# A nanobody against an EexN family lipoprotein

The target was an EexN family lipoprotein from Enterobacterales, or possibly one domain of it.

Target sequence: MKKSIYLISAVVLAISITACKEQKSEAWYKDHPTETYNTYSDCLKSGESSDNCEFSYRAAKMFARSDNPEISNKFTELFNKKDEIRKQLTN

Starting nanobody (VHH): QVQLQESGGGSVQAGGSLRLSCVASGSISSFAFLDWYRQAPGKQRELVAGIDSYDDTVYGDFVKGRFTISRDNAKNTVYLQMDSLKPEDTAVYYCAAIENLGGGTFPRYWGHGTQVTVSS

Folding the sequences together gives this model.
């Protein structure tokens, strides 16, 4: 019973460890404003450092300059939140 | 109310360099971005380079390291250094300022543009 319970727990942990987020390119993020916003917003909250965070950040900078004001205003506000966090750390 | 004036445009041969300047005047409470755009005849306006209030920069993919944006806050001026110019860089270059009024309001102001012409 102990051995079987441990083996089941080890299998569950191994499955969880191997579950990784799909990696996306910078070019992909530049075509996907909603996912770029969600990914970069999550990266800001968590402090995560990954290729998805770097690529979504680069794409977000472009979306802040979009011709669509709904998109550009949304991303510009997101960057203002980032800058306020940095200002707090330097006070 | 922000007023923007570009300068430094002109004609140059391919491989040459130009430095554009944009002076901001009038009252501005805070800016989110100071950007350069360009528009060639028959094409849509496109981002060339942008800089925020913390000197974080962005460049259009076509720039490929040839252009550098910078600013001088004491002079209320943003610069675009353009090196290794190509005939396809021929366009009117516009300065833009995005003000941060707070509360999610970001008015955008445009300069009158400066012509850059690159001959082969």
């Amino acid at each position: 019973m102990k051995k079987s319970i441990y083996l089941i727990s080890a299998v569950v942990l191994a499955i969880s460890i191997t579950a990784c987020k799909e990696q996306k390119s910078e070019a992909w993020y530049k075509d996907h404003p909603t996912e770029t916003y969600n990914t970069y917003s999550d990266c800001l909250k968590s402090g995560e450092s990954s290729d998805n965070c770097e690529f979504s950040y680069r794409a977000a900078k472009m979306f802040a300059r979009s011709d669509n004001p709904e998109i550009s205003n949304k991303f510009t506000e997101l960057f203002n939140k980032k800058d306020e966090i940095r200002k707090q750390l330097t006070n | 109310q922000v007023q923007l004036q570009e300068s430094g445009g002109g004609s140059v041969q391919a491989g040459g360099s130009l430095r554009l300047s944009c002076v901001a005047s009038g009252s501005i409470s805070s800016f989110a971005f100071l950007d350069w755009y360009r528009q060639a005849p028959g094409k849509q306006r496109e981002l060339v380079a942008g800089i925020d209030s913390y000197d974080d920069t962005v460049y259009g993919d076509f720039v490929k390291g040839r252009f550098t944006i910078s600013r001088d806050n004491a002079k209320n001026t943003v610069y675009l250094q353009m090196d290794s110019l190509k005939p396809e860089d021929t366009a009117v270059y516009y300065c833009a300022a995005i003000e941060n009024l707070g509360g999610g309001t970001f008015p955008r102001y445009w300069g009158h543009g400066t012509q850059v012409t690159v001959s082969s």

Numbering is sequential along each chain and follows no antibody scheme. The site was mostly helical, with the target's Met62, Ala64 and Phe79 set among polar and charged residues, including Lys61, Arg65, Thr76, Asp83 and Arg86. The nanobody met it with all three CDR loops and part of its framework.

All structures and changes in binding described here were computed, not measured. Each candidate was made from and compared with the incumbent, the best design so far.

## 1. I51P

The binder's Ile51, in CDR2, only grazed target Arg65. I51P was expected to weaken binding greatly, and the starting design remained the incumbent. No reliable pose emerged. Proline removes a backbone hydrogen-bond donor and may have distorted the strand supporting CDR2.

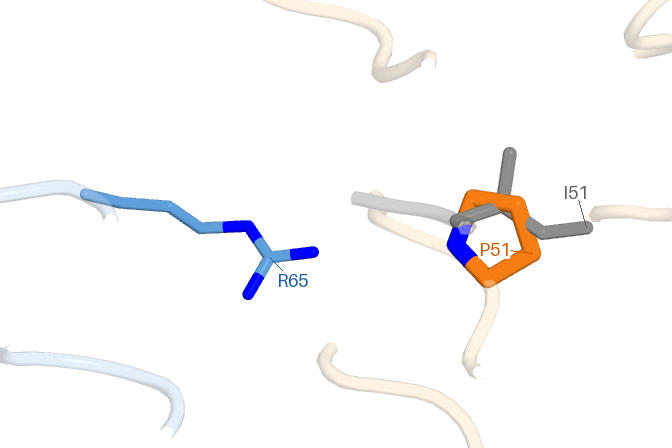
I51P beside target Arg65, with the old side chain gray, the new one orange and target residues blue. Only one of the repeated predictions is pictured each time, with dashes for its possible hydrogen bonds; the text goes by what most predictions agree on, which may be fewer bonds.

## 2. Y59R/F106L

The binder's Tyr59 brushed target Met62, while Phe106 in CDR3 lay against target Asn73, Thr76, Glu77 and Asn80. Predicted engagement of the target by this variant waned. Arg59 found no lasting partner, Leu106 kept only Thr76, and binder Asp56 lost its salt bridge to target Lys61. Added positive charge may have suited this basic region poorly, but the edits were not separated.

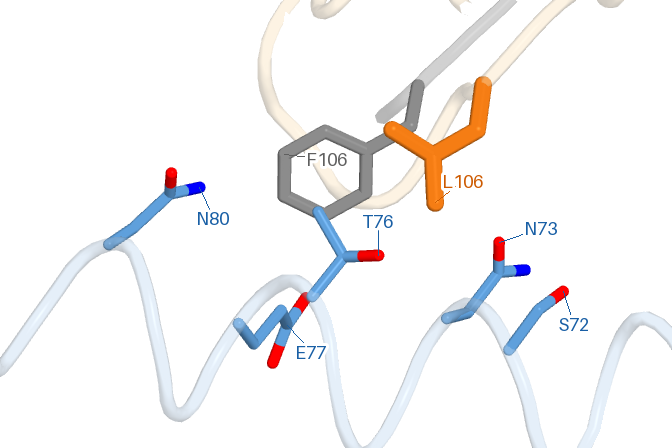
F106L among target Ser72, Asn73, Thr76, Glu77 and Asn80.

## 3. D35G/Y54F/F106Y

The binder's Asp35 in CDR1 formed a salt bridge with target Arg65, Tyr54 in CDR2 rested on target Asp83 and Lys87, and Phe106 covered the patch around target Thr76. After these edits, the binder was predicted to bind more loosely. It could not be placed reliably, so contacts could not show which edit mattered.

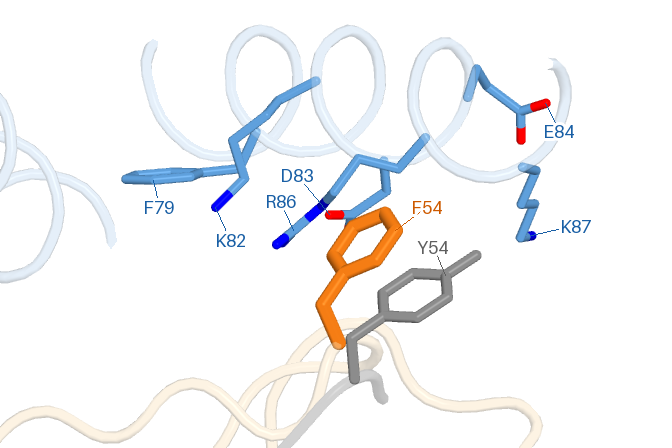
Y54F, laid onto the earlier pose, near target Asp83, Arg86 and Lys87.

## 4. F33P/D35Y

In CDR1, Phe33 lay against target Ala64, Arg65, Thr76 and Phe79, and Asp35 paired with the same arginine. F33P/D35Y was expected to weaken binding sharply. No dependable pose resulted, plausibly because an aromatic surface and a charge pair were removed together.

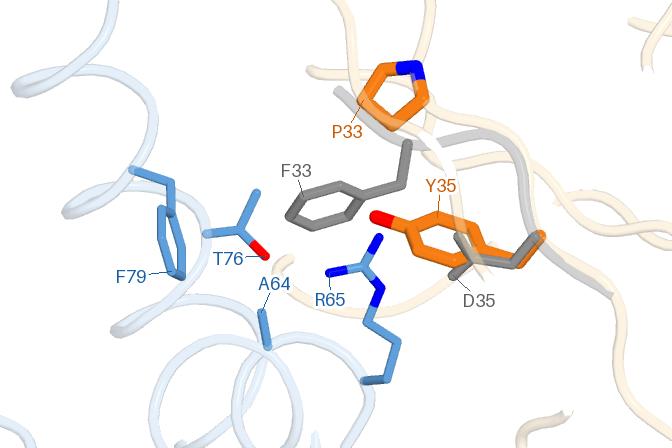
F33P/D35Y, laid onto the earlier pose, with target Ala64, Arg65, Thr76 and Phe79.

## 5. D56Y

Asp56 in CDR2 hydrogen-bonded to target Tyr57 and formed salt bridges with target Lys61 and Lys82. Modelled engagement by the D56Y variant fell steeply, leaving no convincing pose. A bulky neutral ring probably could not replace a compact carboxylate between basic side chains.

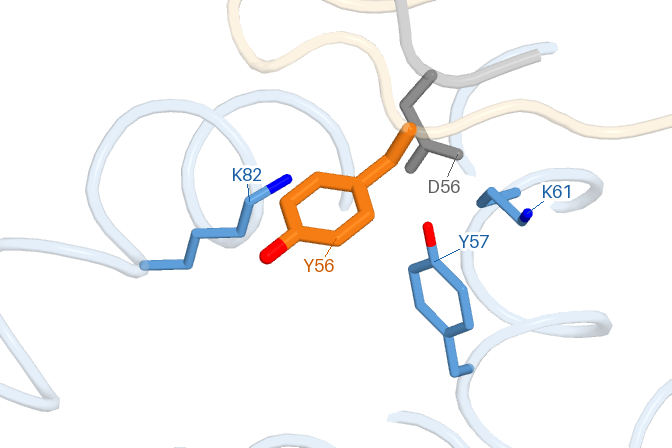
D56Y with target Tyr57, Lys61 and Lys82.

## 6. D35N/S53R/Y54W

The binder's Asp35 paired with target Arg65, Ser53 grazed target Asp83, and Tyr54 rested on target Asp83 and Lys87. After these edits, the binder was predicted to bind tighter, and it became the incumbent.

Asn35 held Arg65 through a hydrogen bond. Trp54 hydrogen-bonded to Asp83 and spread across it and target Arg86 and Lys87. Elsewhere, binder Arg45 gained a salt bridge to target Asp67, and binder Arg108 bonded to the backbone of target Ser66. The broader indole may have helped offset Arg53's proximity to the like-charged Lys87, though no edit was isolated.

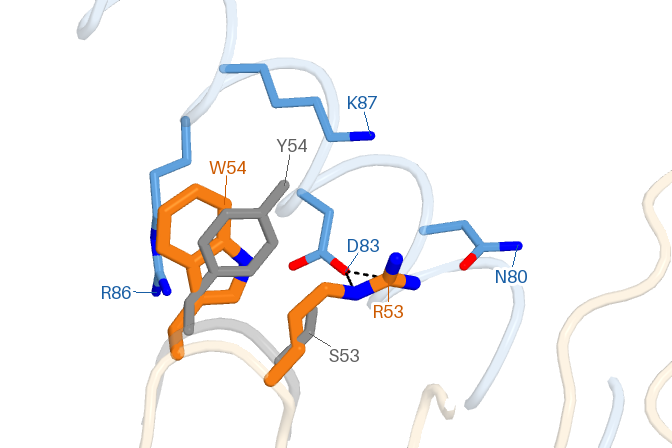
Y54W and S53R near target Asn80, Asp83, Arg86 and Lys87.

## 7. D56T/F106I

The binder's Asp56 bonded to target Tyr57 and Lys61, and Phe106 still covered the patch around target Thr76. D56T/F106I was expected to weaken binding severely. The pose was uncertain. As with D56Y, loss of the carboxylate was a plausible cause, although isoleucine may have contributed.

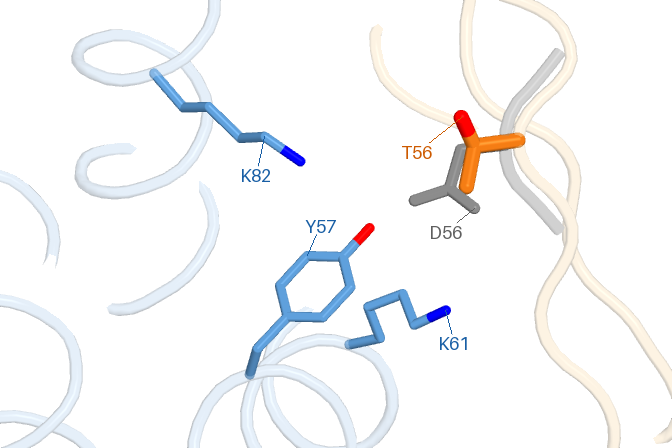
D56T, laid onto the earlier pose, with target Tyr57, Lys61 and Lys82.

## 8. I51V

The binder's Ile51 lightly touched target Arg65. Predicted engagement by the I51V variant persisted essentially unchanged, and the edit was not kept. Valine made the same glancing contact and, unlike proline, presumably preserved the strand.

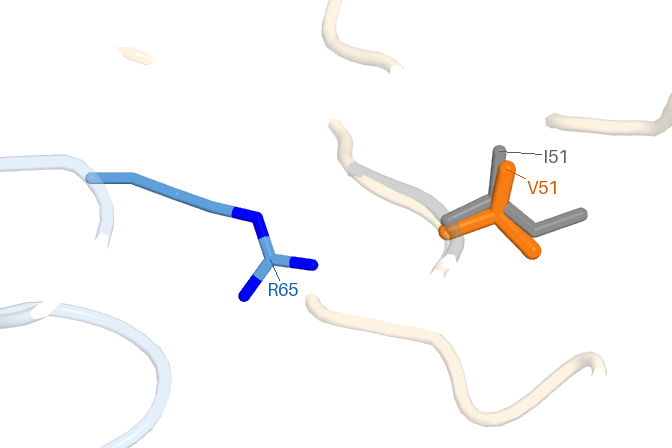
I51V beside target Arg65.

## 9. F106L

The binder's Phe106 lay against target Asn73, Thr76, Glu77 and Asn80. After F106L, the binder was predicted to bind tighter, and the edit was carried forward.

Leu106 touched only Thr76, but binder Leu101 now settled onto target Thr76, Phe79 and Asn80. The binder's Phe33 left Thr76, and its Asn100 lost a hydrogen bond to Asn80. The smaller side chain apparently let CDR3 repack against the helix. The loss in candidate 2 therefore probably reflected Y59R or the different background.

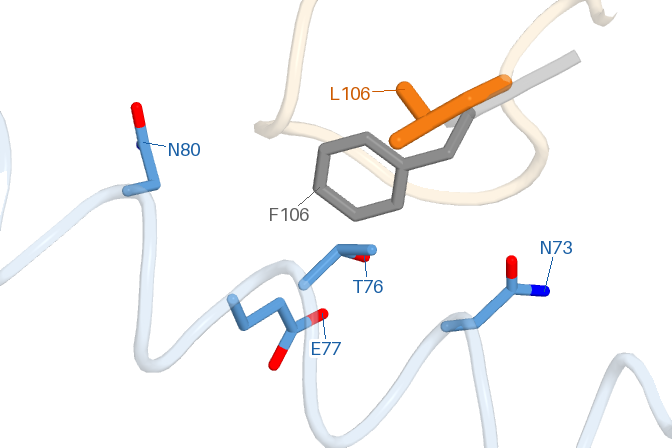
F106L with target Asn73, Thr76, Glu77 and Asn80.

## 10. N100D

Asn100 in CDR3 now had no persistent target contact. N100D was expected to weaken binding greatly. Asp100 grazed target Asn80, and binder Leu101 lost its packing. Renewed contacts from binder Phe33 to target Thr76 and binder Asp56 to target Lys82 did not compensate. The new charge probably shifted the loop.

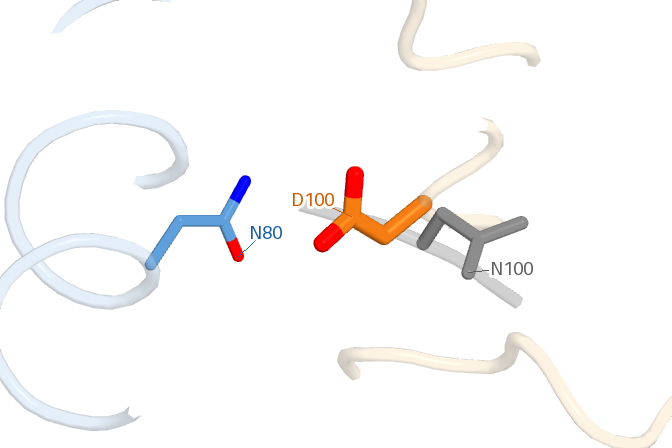
N100D beside target Asn80.

## 11. N35D/W54Y/N100D

The binder's Asn35 bonded to target Arg65, Trp54 engaged target Asp83 and Arg86, and Asn100 had no regular partner. Computed engagement by this variant waned sharply.

Asp35 restored its salt bridge, while Tyr54 merely rested on Asp83. Asp100 bonded to target Asn80 but sat near the like-charged target Glu77, and binder Leu101 again disengaged. N100D, damaging on its own, could have accounted for much of the loss.

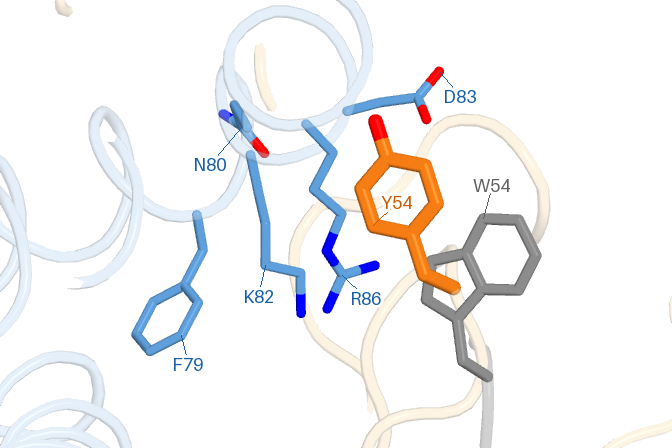
W54Y near target Phe79, Asp83 and Arg86.

## 12. L106Y/P107E

In CDR3, Leu106 touched target Thr76, while Pro107 made no sustained contact. After L106Y/P107E, the binder was predicted to bind more loosely. Tyr106 kept Thr76 and hydrogen-bonded to target Asn80, Glu107 found no partner, and binder Leu101 lost its packing. Restoring a ring or removing proline's rigidity may have undone the loop arrangement.

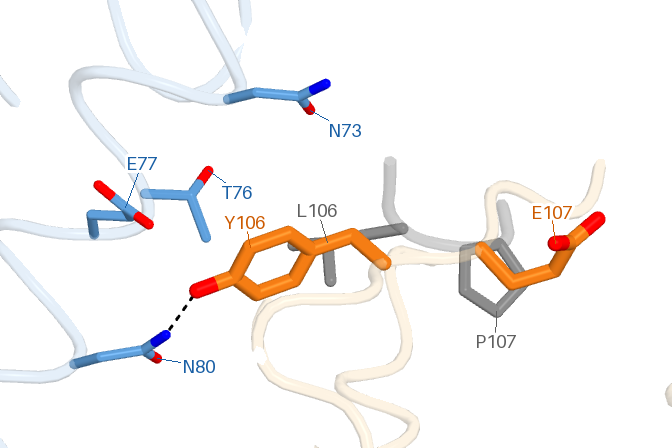
L106Y/P107E with target Asn73, Thr76, Glu77 and Asn80.

## 13. I98T/E99L

Neither Ile98 nor Glu99 in CDR3 touched the target consistently. I98T/E99L was expected to improve binding, and this candidate became the incumbent. The new residues also lacked stable contacts, but binder Arg108 gained a hydrogen bond to the backbone of target Arg65 and a salt bridge to target Asp67. The effect seemed indirect: the pair may have reshaped the loop or freed Arg108 from a competing negative charge.

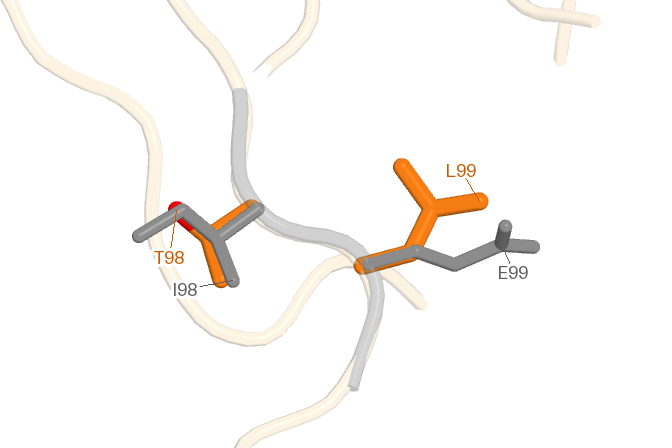
I98T/E99L, with no target residue close enough to be drawn.

## 14. F33Y/W54Y/T105R

The binder's Phe33 lay on target Ala64 and Arg65, Trp54 engaged target Asp83 and Arg86, and Thr105 brushed target Asn73. Modelled engagement by this variant declined.

Tyr33 added a hydrogen bond to target Thr76, while binder Leu101 lost that residue and target Phe79. Tyr54 lacked the hydrogen bond to Asp83, and Arg105 found no partner. New polar contacts apparently did not repay these losses.

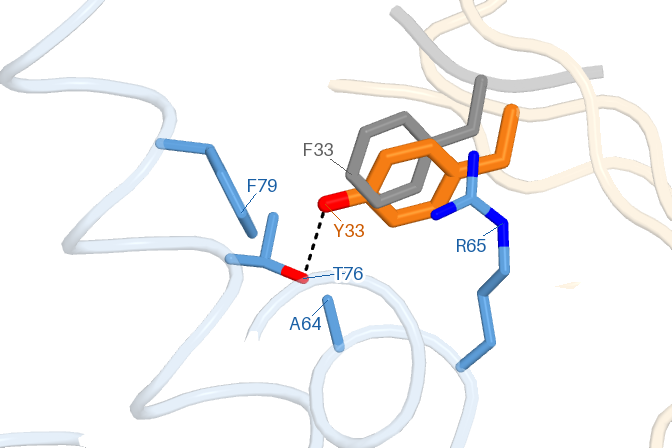
F33Y with target Ala64, Arg65, Thr76 and Phe79.

## 15. D52E/V58I

In CDR2, Asp52 grazed target Arg65 and Arg86, and Val58 nestled against target Lys61, Met62 and Arg65. After D52E/V58I, the binder was predicted to bind far more loosely, with no reliable pose. Each edit added just one carbon, suggesting that at least one position had little spare room.

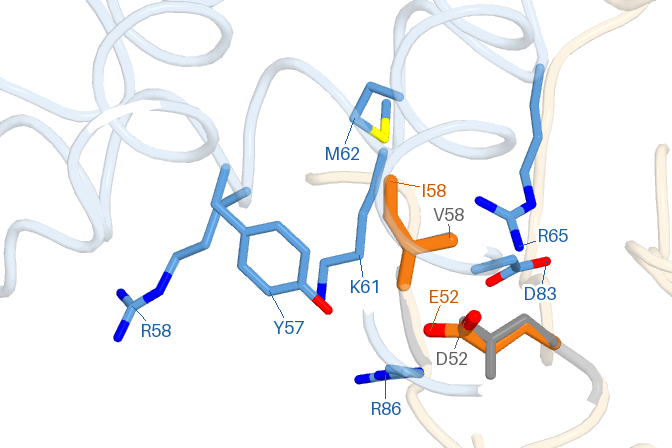
D52E/V58I, laid onto the earlier pose, near target Lys61, Met62, Arg65 and Arg86.

## 16. G50S/Y59L

In CDR2, Gly50 and Tyr59 lightly touched target Arg65 and Met62, respectively. G50S/Y59L was expected to weaken binding greatly. No dependable pose was available to explain this, though either residue may have supported the shape of CDR2.

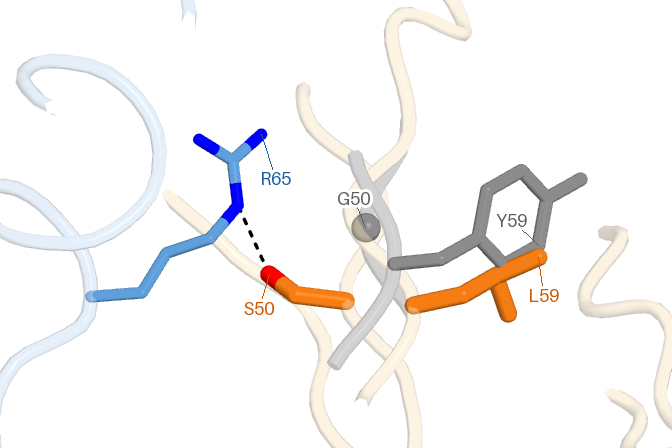
G50S/Y59L with target Arg65.

## 17. G50L/V58R/Y59L

The binder's Gly50 and Tyr59 skirted the patch of target Lys61, Met62 and Arg65 on which its Val58 sat. Predicted engagement by this variant dropped steeply, and its placement was uncertain. Crowding by Leu50 and repulsion between Arg58 and the basic patch were both plausible.

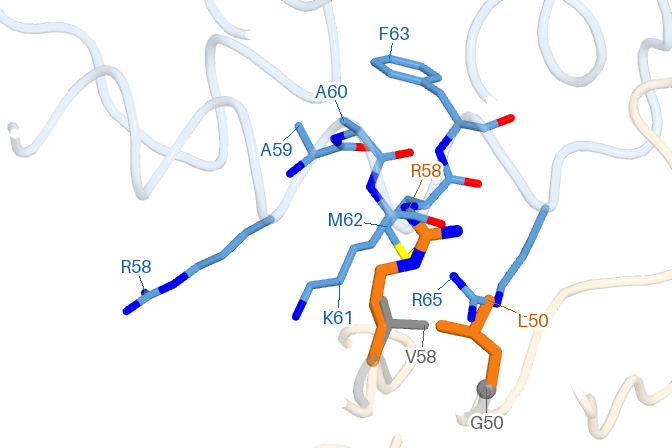
V58R and G50L, laid onto the earlier pose, near target Arg58, Lys61, Met62 and Arg65.

## 18. F33G/D52Q

The binder's Phe33 covered target Ala64 and Arg65, while Asp52 brushed target Arg65 and Arg86. After F33G/D52Q, the binder was expected to bind much more loosely. No clear pose emerged, perhaps because both a ring and a negative charge near Arg65 were gone.

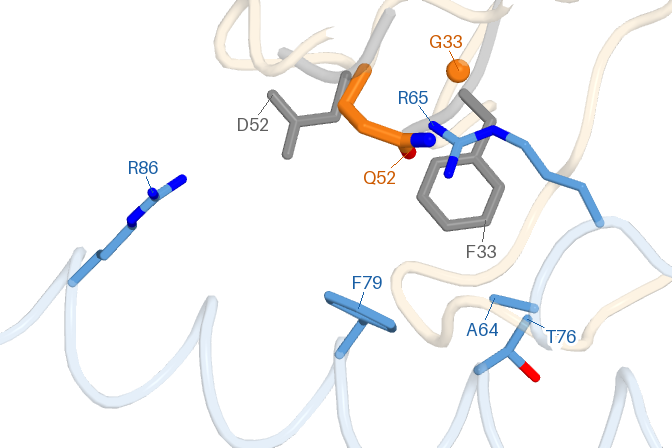
F33G/D52Q, laid onto the earlier pose, near target Ala64, Arg65, Phe79 and Arg86.

## 19. D52Y

The binder's Asp52 made only glancing contact with target Arg65 and Arg86. D52Y was expected to weaken binding severely, and no reliable pose remained. Together with the glutamate and glutamine candidates, this suggested a need for a short acidic side chain, although only tyrosine was tested alone.

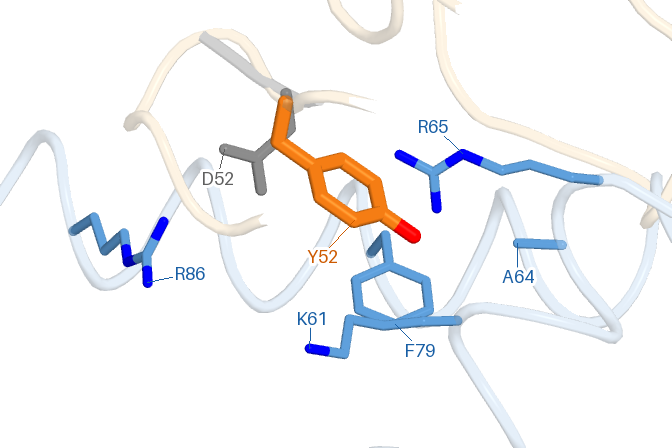
D52Y among target Lys61, Ala64, Arg65, Phe79 and Arg86.

## What the predictions favored

The best design was candidate 13, which carried D35N/S53R/Y54W/I98T/E99L/F106L. It had a confidently modelled interface and was predicted to bind far better than the start.

Final sequence: QVQLQESGGGSVQAGGSLRLSCVASGSISSFAFLNWYRQAPGKQRELVAGIDRWDDTVYGDFVKGRFTISRDNAKNTVYLQMDSLKPEDTAVYYCAATLNLGGGTLPRYWGHGTQVTVSS

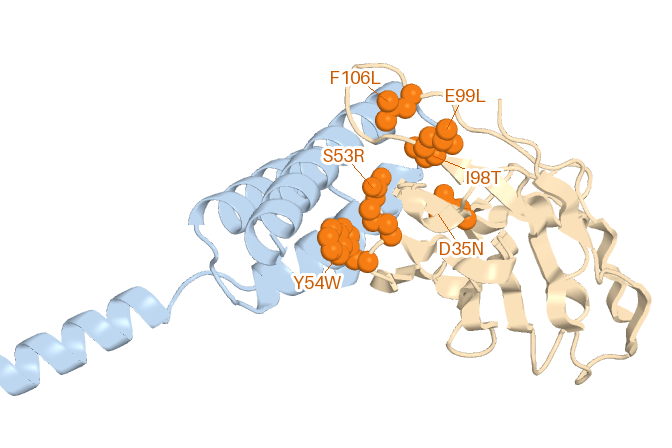
The final complex, with the target pale blue, the binder pale orange and side chains that differ from the start as orange spheres.

The predictions favored surrounding target Arg65 with the binder's aromatic Phe33, the aliphatic Leu47 and Val58, and hydrogen bonds from Asn35 and Tyr37. Charge pairs flanked this center: binder Arg45 and Arg108 met target Asp67, binder Asp61 met target Lys30, and binder Asp56 now met target Arg86 while still bonding to target Tyr57.

They also favored short acids at binder positions 52 and 56 and, on evidence from combined edits only, tryptophan at 54 against target Asp83 and Arg86. In CDR3, leucine at 106 appeared to let Leu101 cover target Thr76, Phe79 and Asn80.

The changes to avoid in the binder were proline at 51, replacement of Asp52 or Asp56, aspartate at 100 and, less certainly, extra bulk at 50 or 58. Every candidate that dislodged Leu101 was predicted to bind more weakly, even when it gained a hydrogen bond or salt bridge.